# Substitutions in a minibinder against a Prevotellaceae HNH endonuclease

The starting design is a 63-residue minibinder that lays two helices and their connecting loop against a largely helical surface of an HNH endonuclease from Prevotellaceae.

Target sequence, possibly one domain of the protein: MADHQHDPNANNLWTYFQNVINWAITNFDPRHFKKIMKGLDWALYYDMFRDKTLDTVALSRQISTLMRDGDIQRQQGIIPYVLTGDERELDLRAFPDDIKLAVWEEQGHKCAICGKEMDYEFMEGDHITPWKEGGRTVKENCQMLCRECNRRKSDK

Starting design: QDEEDEEFEEFEEEAVEEFIEQFPEYFDEDDEDDYEDIAEFFLDFFNFFLKFLLEFLEERRRR

Folding the sequences together gives this model.
């Protein structure tokens, strides 16, 4: 009920509710995705995307691939992510401290980009190949960066 | 509050029955876990509707 139709009588509310349900099940098949469809703010996504044509076949393939991604820790963030593009929805696996410490030592306690020497607590683990480009959360894909270089790269 | 909880559960059961009638292709009675997951998904919409309806009725009462 966040659009220009501010008639909140019960019939209009019921119609809106029906539109949200039908939009959700048409674009995301609950028979395949039910476990990650529960608890979502479907009215929000309906309001945002109701006027856009979604490629449901491509979405289904993308969602199925993401459901098998071992670096995604929040399965219920997959549909929000495919709709909004916001990787924060996925709660992607961060490098554990033992990997980060090993890489920090191997880098001589220096940022992999600018070469500044910093204590471990002032550096951040970063994917050399970004997750969206297929990078995995493994030591071989970990570099340690200072905050400035990490933010400039923006694909942490 | 046990009576309110039982009454609300009865409404949810009736809502699930309506969703089964409206969207039968999504419910598989032979897979209990699948059935429960599908029912919970549809109940999200029912509970969303009730929340908006109650807020609507309270807004009109306060005017």

Binder Phe19 in helix 1, Phe23 and Tyr26 in the loop, and several phenylalanines in helix 2 cover a hydrophobic strip that includes target Leu13, Phe17, Ile21, Ile25 and Pro30. Alongside it, binder Asp34, Asp37 and Glu40 form salt bridges with a patch comprising target Lys34, Lys35 and Lys38. All structures and binding effects described here come from computation rather than measurement.

## 1. Phenylalanine 19 to lysine

Changing phenylalanine 19 to lysine is a probable large impairment to binding. The original ring rests against target Phe17 and Ile21, whereas the mutant cannot be placed reliably. A charged amine is likely a poor partner for these nonpolar residues.

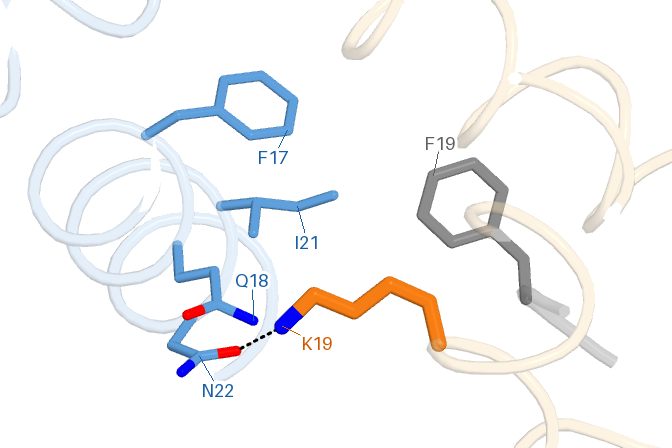
Phenylalanine 19 (old side chain, gray) to lysine (new, orange), near target Phe17 and Ile21 (blue). Here and below, any dashes link polar atoms that lie close in one sampled model; only those that persist from model to model count as bonds in the text.

## 2. Phenylalanine 52 to tyrosine

Binding is evaluated for phenylalanine 52 to tyrosine, which is predicted neither to help nor to hurt. The phenylalanine in helix 2 only grazes target Leu13. Tyrosine packs against target Leu13 and Phe17, but binder Phe19 loses the latter contact, possibly cancelling the gain. The starting sequence remains the working design.

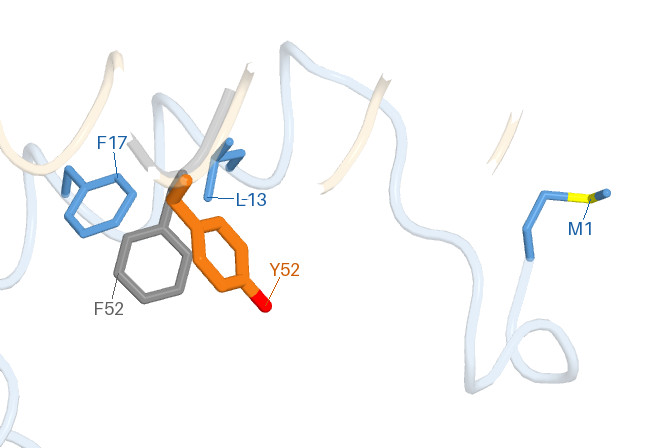
Phenylalanine 52 to tyrosine, near target Leu13 and Phe17.

## 3. Phenylalanine 11 to methionine and phenylalanine 48 to tyrosine

Per the model, phenylalanine 11 to methionine with phenylalanine 48 to tyrosine probably boosts affinity. Position 11 in helix 1 has no persistent target contact with either residue. In helix 2, Phe48 touches target Ala43, while Tyr48 also reaches target Asp41 and Trp42, hydrogen-bonding to Asp41 and the backbone of the other two. The hydroxyl plausibly suits this target loop, though neither substitution is tested alone. Both are carried forward.

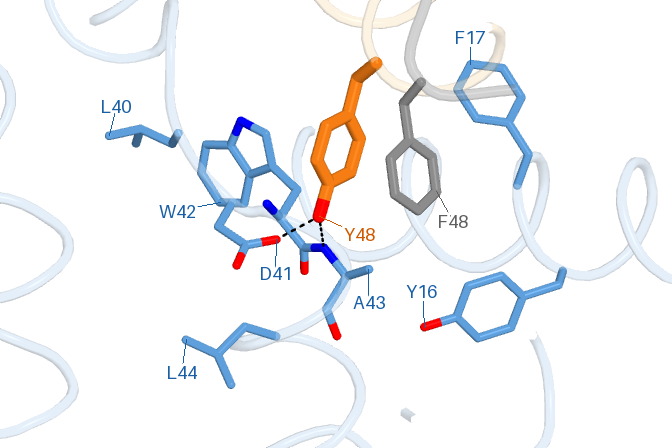
Phenylalanine 48 to tyrosine, near target Asp41, Trp42 and Ala43.

## 4. Phenylalanine 41 to alanine

Comparing phenylalanine 41 to alanine with the working design gives a large predicted advantage to the working design. The ring projects from helix 2 onto target Ile25, Pro30 and Met37. A methyl group probably cannot fill that space, and no dependable binding mode emerges.

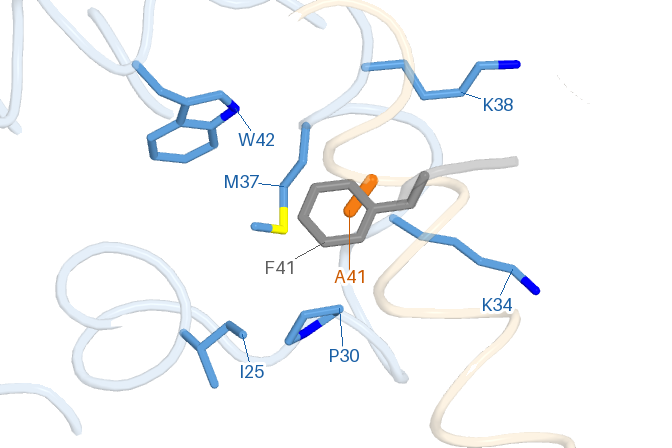
Phenylalanine 41 to alanine, near target Ile25, Pro30 and Met37.

## 5. Phenylalanine 41 to tryptophan

Changing phenylalanine 41 to tryptophan is expected to make binding much weaker. The indole gains target Ala24, Lys38 and a hydrogen bond to the Met37 backbone, but leaves Pro30. The binder shifts: its Phe42 and Phe46 gain aromatic contacts, while its Asp37 loses the salt bridge to target Lys35 and its Tyr48 loses target Asp41. The larger ring appears to fit only at the expense of contacts elsewhere.

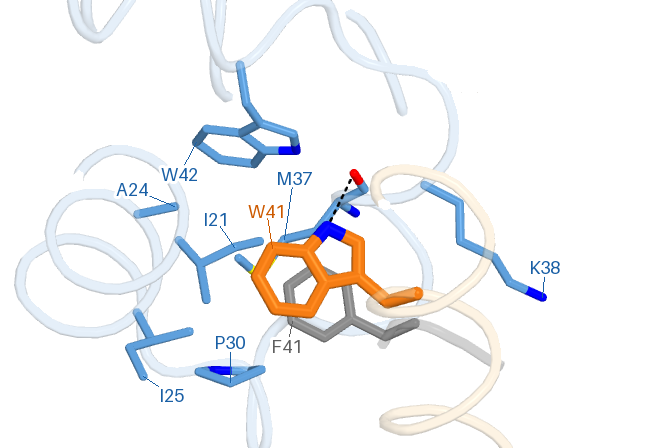
Phenylalanine 41 to tryptophan, near target Ala24, Ile25, Met37 and Lys38.

## 6. Glutamine 22 to histidine and phenylalanine 23 to valine

Modelling places glutamine 22 to histidine with phenylalanine 23 to valine far below the working design. Beforehand, Gln22 hydrogen-bonds to target Gln18, and Phe23 covers target Ile21, Asn22 and Ile25. The mutant's placement is uncertain, and either substitution could be responsible.

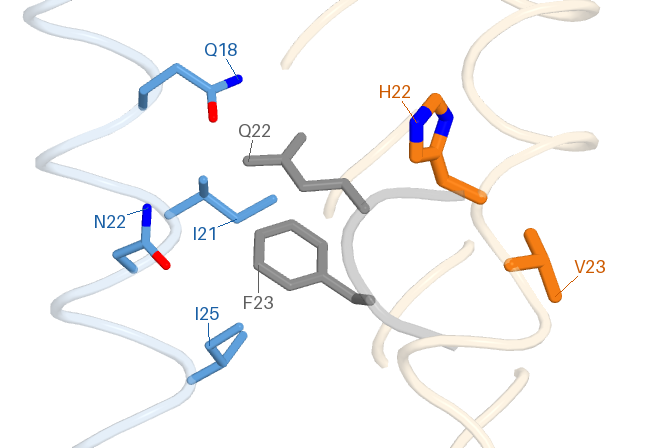
Glutamine 22 to histidine and phenylalanine 23 to valine, overlaid on the earlier pose near target Gln18, Ile21 and Ile25.

## 7. Phenylalanine 23 to asparagine

Phenylalanine 23 to asparagine is a probable severe impairment. No reliable complex is predicted, presumably because a small polar amide cannot replace the ring over target Ile21 and Ile25. Losing this loop phenylalanine could therefore also explain the preceding mutant.

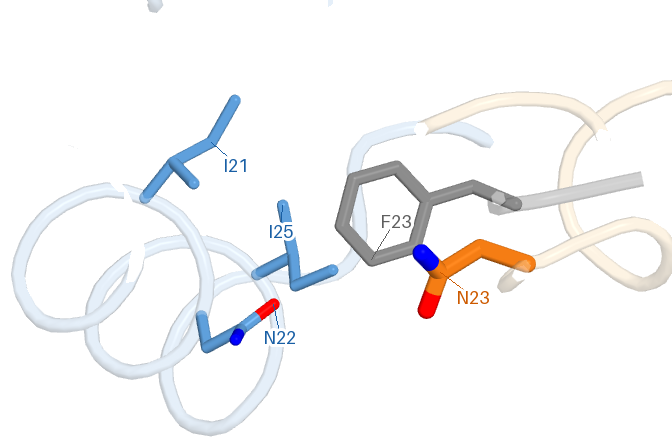
Phenylalanine 23 to asparagine, near target Ile21, Asn22 and Ile25.

## 8. Aspartate 34 to glutamine and phenylalanine 41 to valine

Aspartate 34 to glutamine and phenylalanine 41 to valine are evaluated together and greatly hurt predicted binding. They remove the charge paired with target Lys34 and the ring against target Ile25, Pro30 and Met37, leaving no well-defined pose. Their effects cannot be separated, although the result agrees with the sensitivity of position 41.

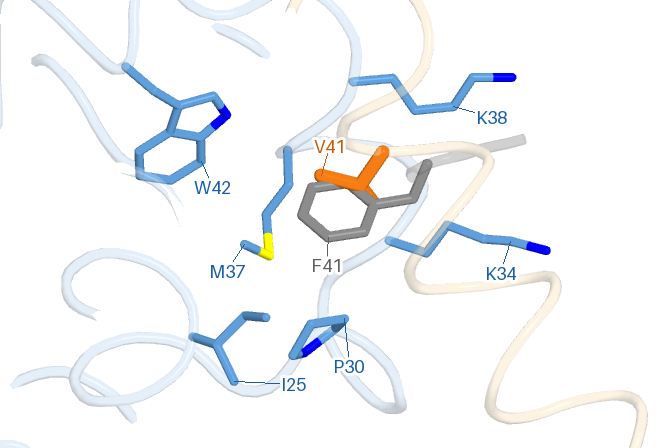
Phenylalanine 41 to valine, near target Ile25, Pro30 and Met37.

## 9. Tyrosine 48 to alanine

Per the model, tyrosine 48 to alanine probably raises affinity. Alanine gives up the hydrogen bonds and packing with target Asp41, Trp42 and Ala43, and touches target Phe17 instead. Elsewhere, binder Phe19 gains target Trp14, binder Asp34 packs against target Lys34, and binder Asp37 forms a salt bridge with target Lys38, while binder Phe23, Asp44 and Phe45 lose some packing.

These exchanges do not clearly explain the gain, but a small side chain may let the helix settle more favorably. Ala48 enters the working design.

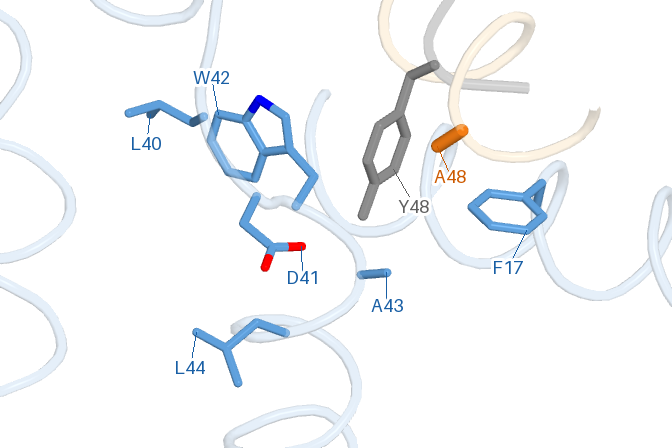
Tyrosine 48 to alanine, near target Phe17, Asp41, Trp42 and Ala43.

## 10. Leucine 57 to tyrosine

Leucine 57 to tyrosine, set against the working design, gives a predicted advantage to the mutant. Leucine, late in helix 2, has no lasting target contact. Tyrosine hydrogen-bonds to target Asp7, and binder Leu53 gains packing against target Leu13. The longer, hydroxyl-tipped side chain may secure this end of the helix, and it is kept.

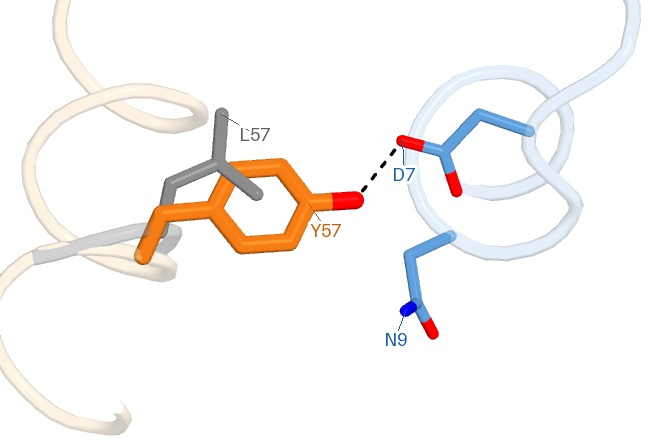
Leucine 57 to tyrosine, near target Asp7 and Asn9.

## 11. Glutamine 22 to methionine and tyrosine 26 to leucine

Introducing glutamine 22 to methionine and tyrosine 26 to leucine is expected to weaken binding greatly. Methionine touches target Gln18 without the former hydrogen bond. Leucine keeps target Ile25 and Arg31 but loses Pro30, and binder Glu40 stops packing against target Lys38. The lost polar bond, the lost ring or both may matter.

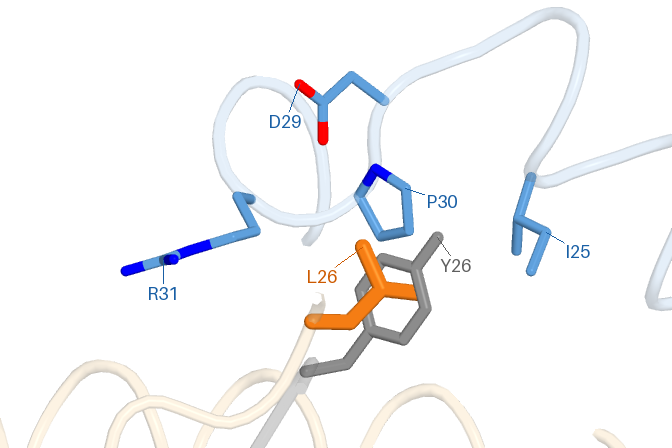
Tyrosine 26 to leucine, near target Ile25, Pro30 and Arg31.

## 12. Aspartate 34 to isoleucine

The prediction puts aspartate 34 to isoleucine far below the working design. Aspartate, early in helix 2, lies against target Lys34 and forms a salt bridge with it, while the mutant finds no convincing pose. The missing charge is a likely cause, although a beta-branched residue may also disturb the helix.

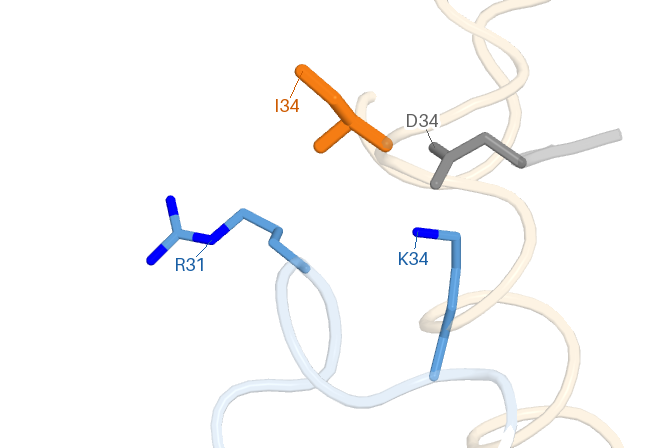
Aspartate 34 to isoleucine, overlaid on the earlier pose near target Arg31 and Lys34.

## 13. Glutamate 7 to methionine

Glutamate 7 to methionine is probably neutral for binding. Neither side chain at this helix 1 position consistently reaches the target, which may explain the indifference. Glu7 stays.

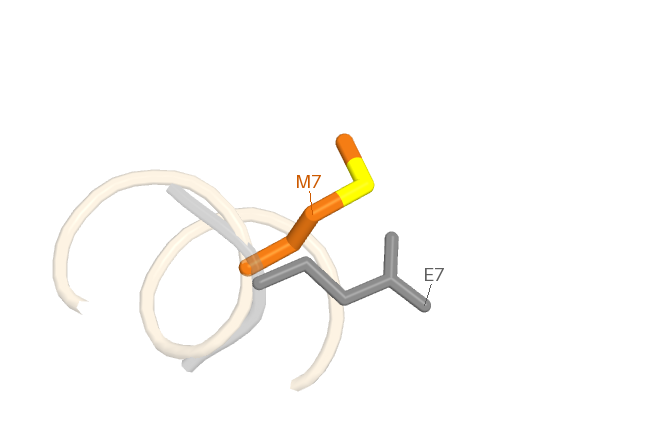
Glutamate 7 to methionine, with no target residue near enough to draw.

## 14. Glutamate 17 to arginine

On evaluation, glutamate 17 to arginine neither helps nor hurts predicted binding. Binder Phe19 picks up target Met1, but position 17 in helix 1 lacks a regular target partner before and after the charge reversal. The substitution is not adopted.

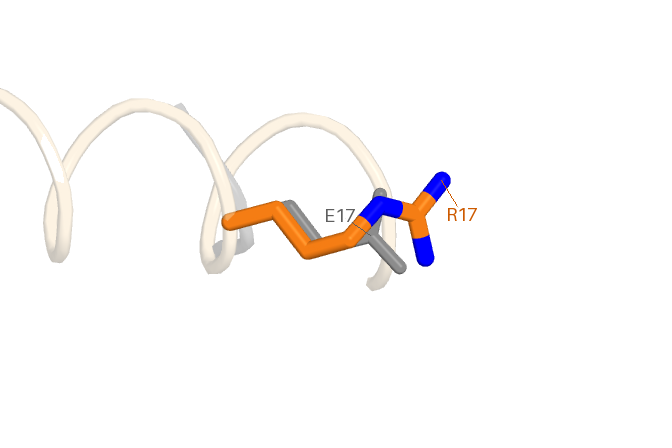
Glutamate 17 to arginine, with no target residue in range.

## 15. Isoleucine 38 to threonine

Per the model, isoleucine 38 to threonine probably leaves affinity unchanged. Isoleucine in helix 2 contacts target Pro30 and Lys34. Threonine loses the proline but adds a hydrogen bond to the lysine, apparently an even trade where nonpolar and charged surfaces meet. Ile38 is retained.

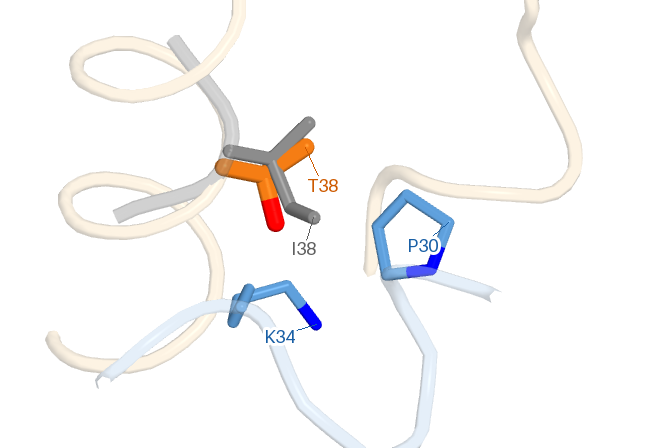
Isoleucine 38 to threonine, near target Pro30 and Lys34.

## 16. Glutamate 7 to methionine and tyrosine 35 to glutamine

Glutamate 7 to methionine with tyrosine 35 to glutamine ties with the working design in predicted binding. These positions, one in each helix, form no stable target contacts in either version, and neither substitution is kept.

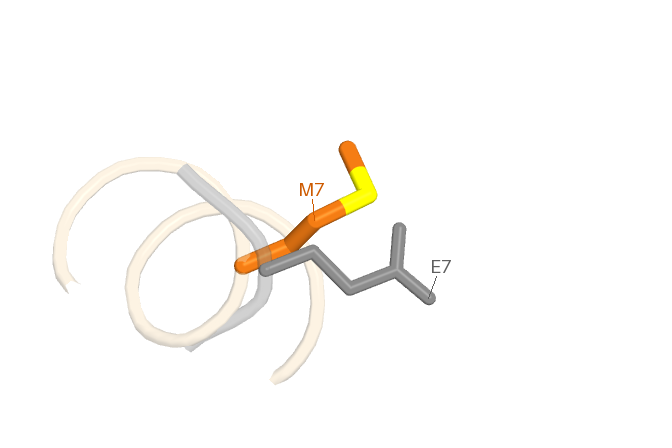
Glutamate 7 to methionine in the double mutant, with no target residue nearby.

## 17. Phenylalanine 52 to glutamate

Changing phenylalanine 52 to glutamate is expected to make binding no different. Phenylalanine now touches target Phe17, and glutamate contacts both target Leu13 and Phe17. Together with the tyrosine result, this suggests a tolerant edge position where a polar tip can stay solvated. Phe52 remains.

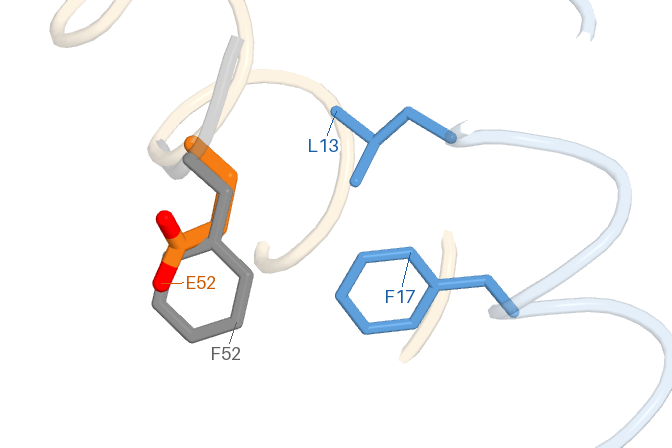
Phenylalanine 52 to glutamate, near target Leu13 and Phe17.

## 18. Glutamate 18 to histidine

Modelling places glutamate 18 to histidine level with the working design. This helix 1 position trades packing against target Met1 for a glancing contact with target Trp14. Both contacts seem peripheral, and Glu18 stays.

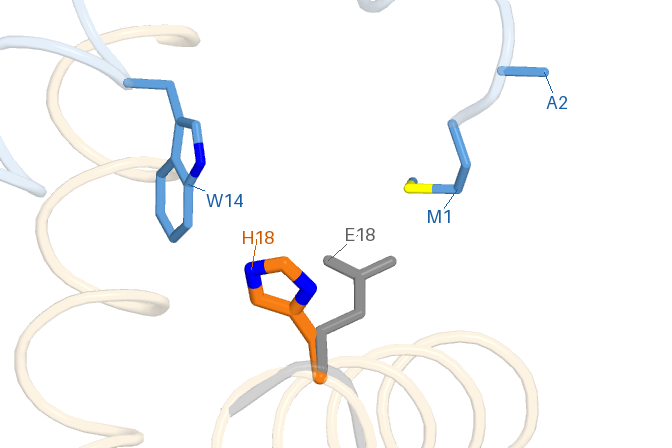
Glutamate 18 to histidine, near target Met1 and Trp14.

## The final design and what the target favors

The best design carries phenylalanine 11 to methionine, phenylalanine 48 to alanine (by way of tyrosine) and leucine 57 to tyrosine. It is predicted to bind far better than the start, with a confidently modelled interface.

Final design: QDEEDEEFEEMEEEAVEEFIEQFPEYFDEDDEDDYEDIAEFFLDFFNAFLKFLLEFYEERRRR

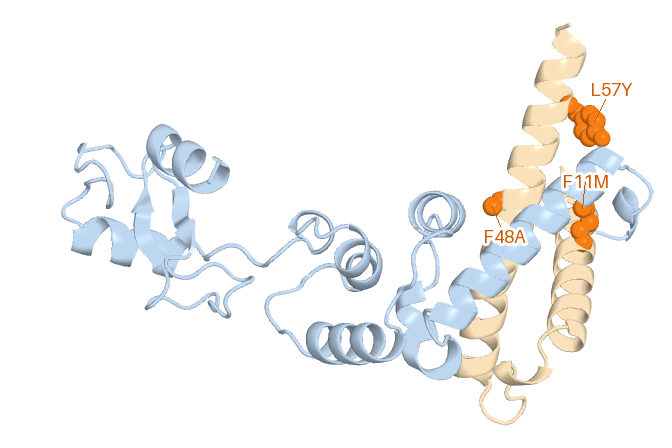
The final complex, with the target pale blue, the binder pale orange and side chains that differ from the start as orange spheres.

The predictions favor phenylalanines at binder positions 19, 23 and 41, covering the hydrophobic surface around target Ile21, Ile25, Pro30 and Met37. Around that core, they favor aspartate at 34 facing target Lys34, a small residue at 48, and tyrosine at 57 reaching target Asp7. Binder Gln22 and Tyr26 are best retained, although their separate roles are unresolved. Binder positions 7, 17, 18, 35, 38 and 52 tolerate the substitutions tried, without benefit.

The predictions disfavor polar or charged replacements for the core rings, either a smaller or a larger side chain at 41, and a branched hydrophobic residue at 34. They also caution against pursuing hydrogen bonds at the expense of fit: tryptophan at 41 and tyrosine at 48 both bond to the target backbone, yet phenylalanine and alanine, respectively, give better predicted binding.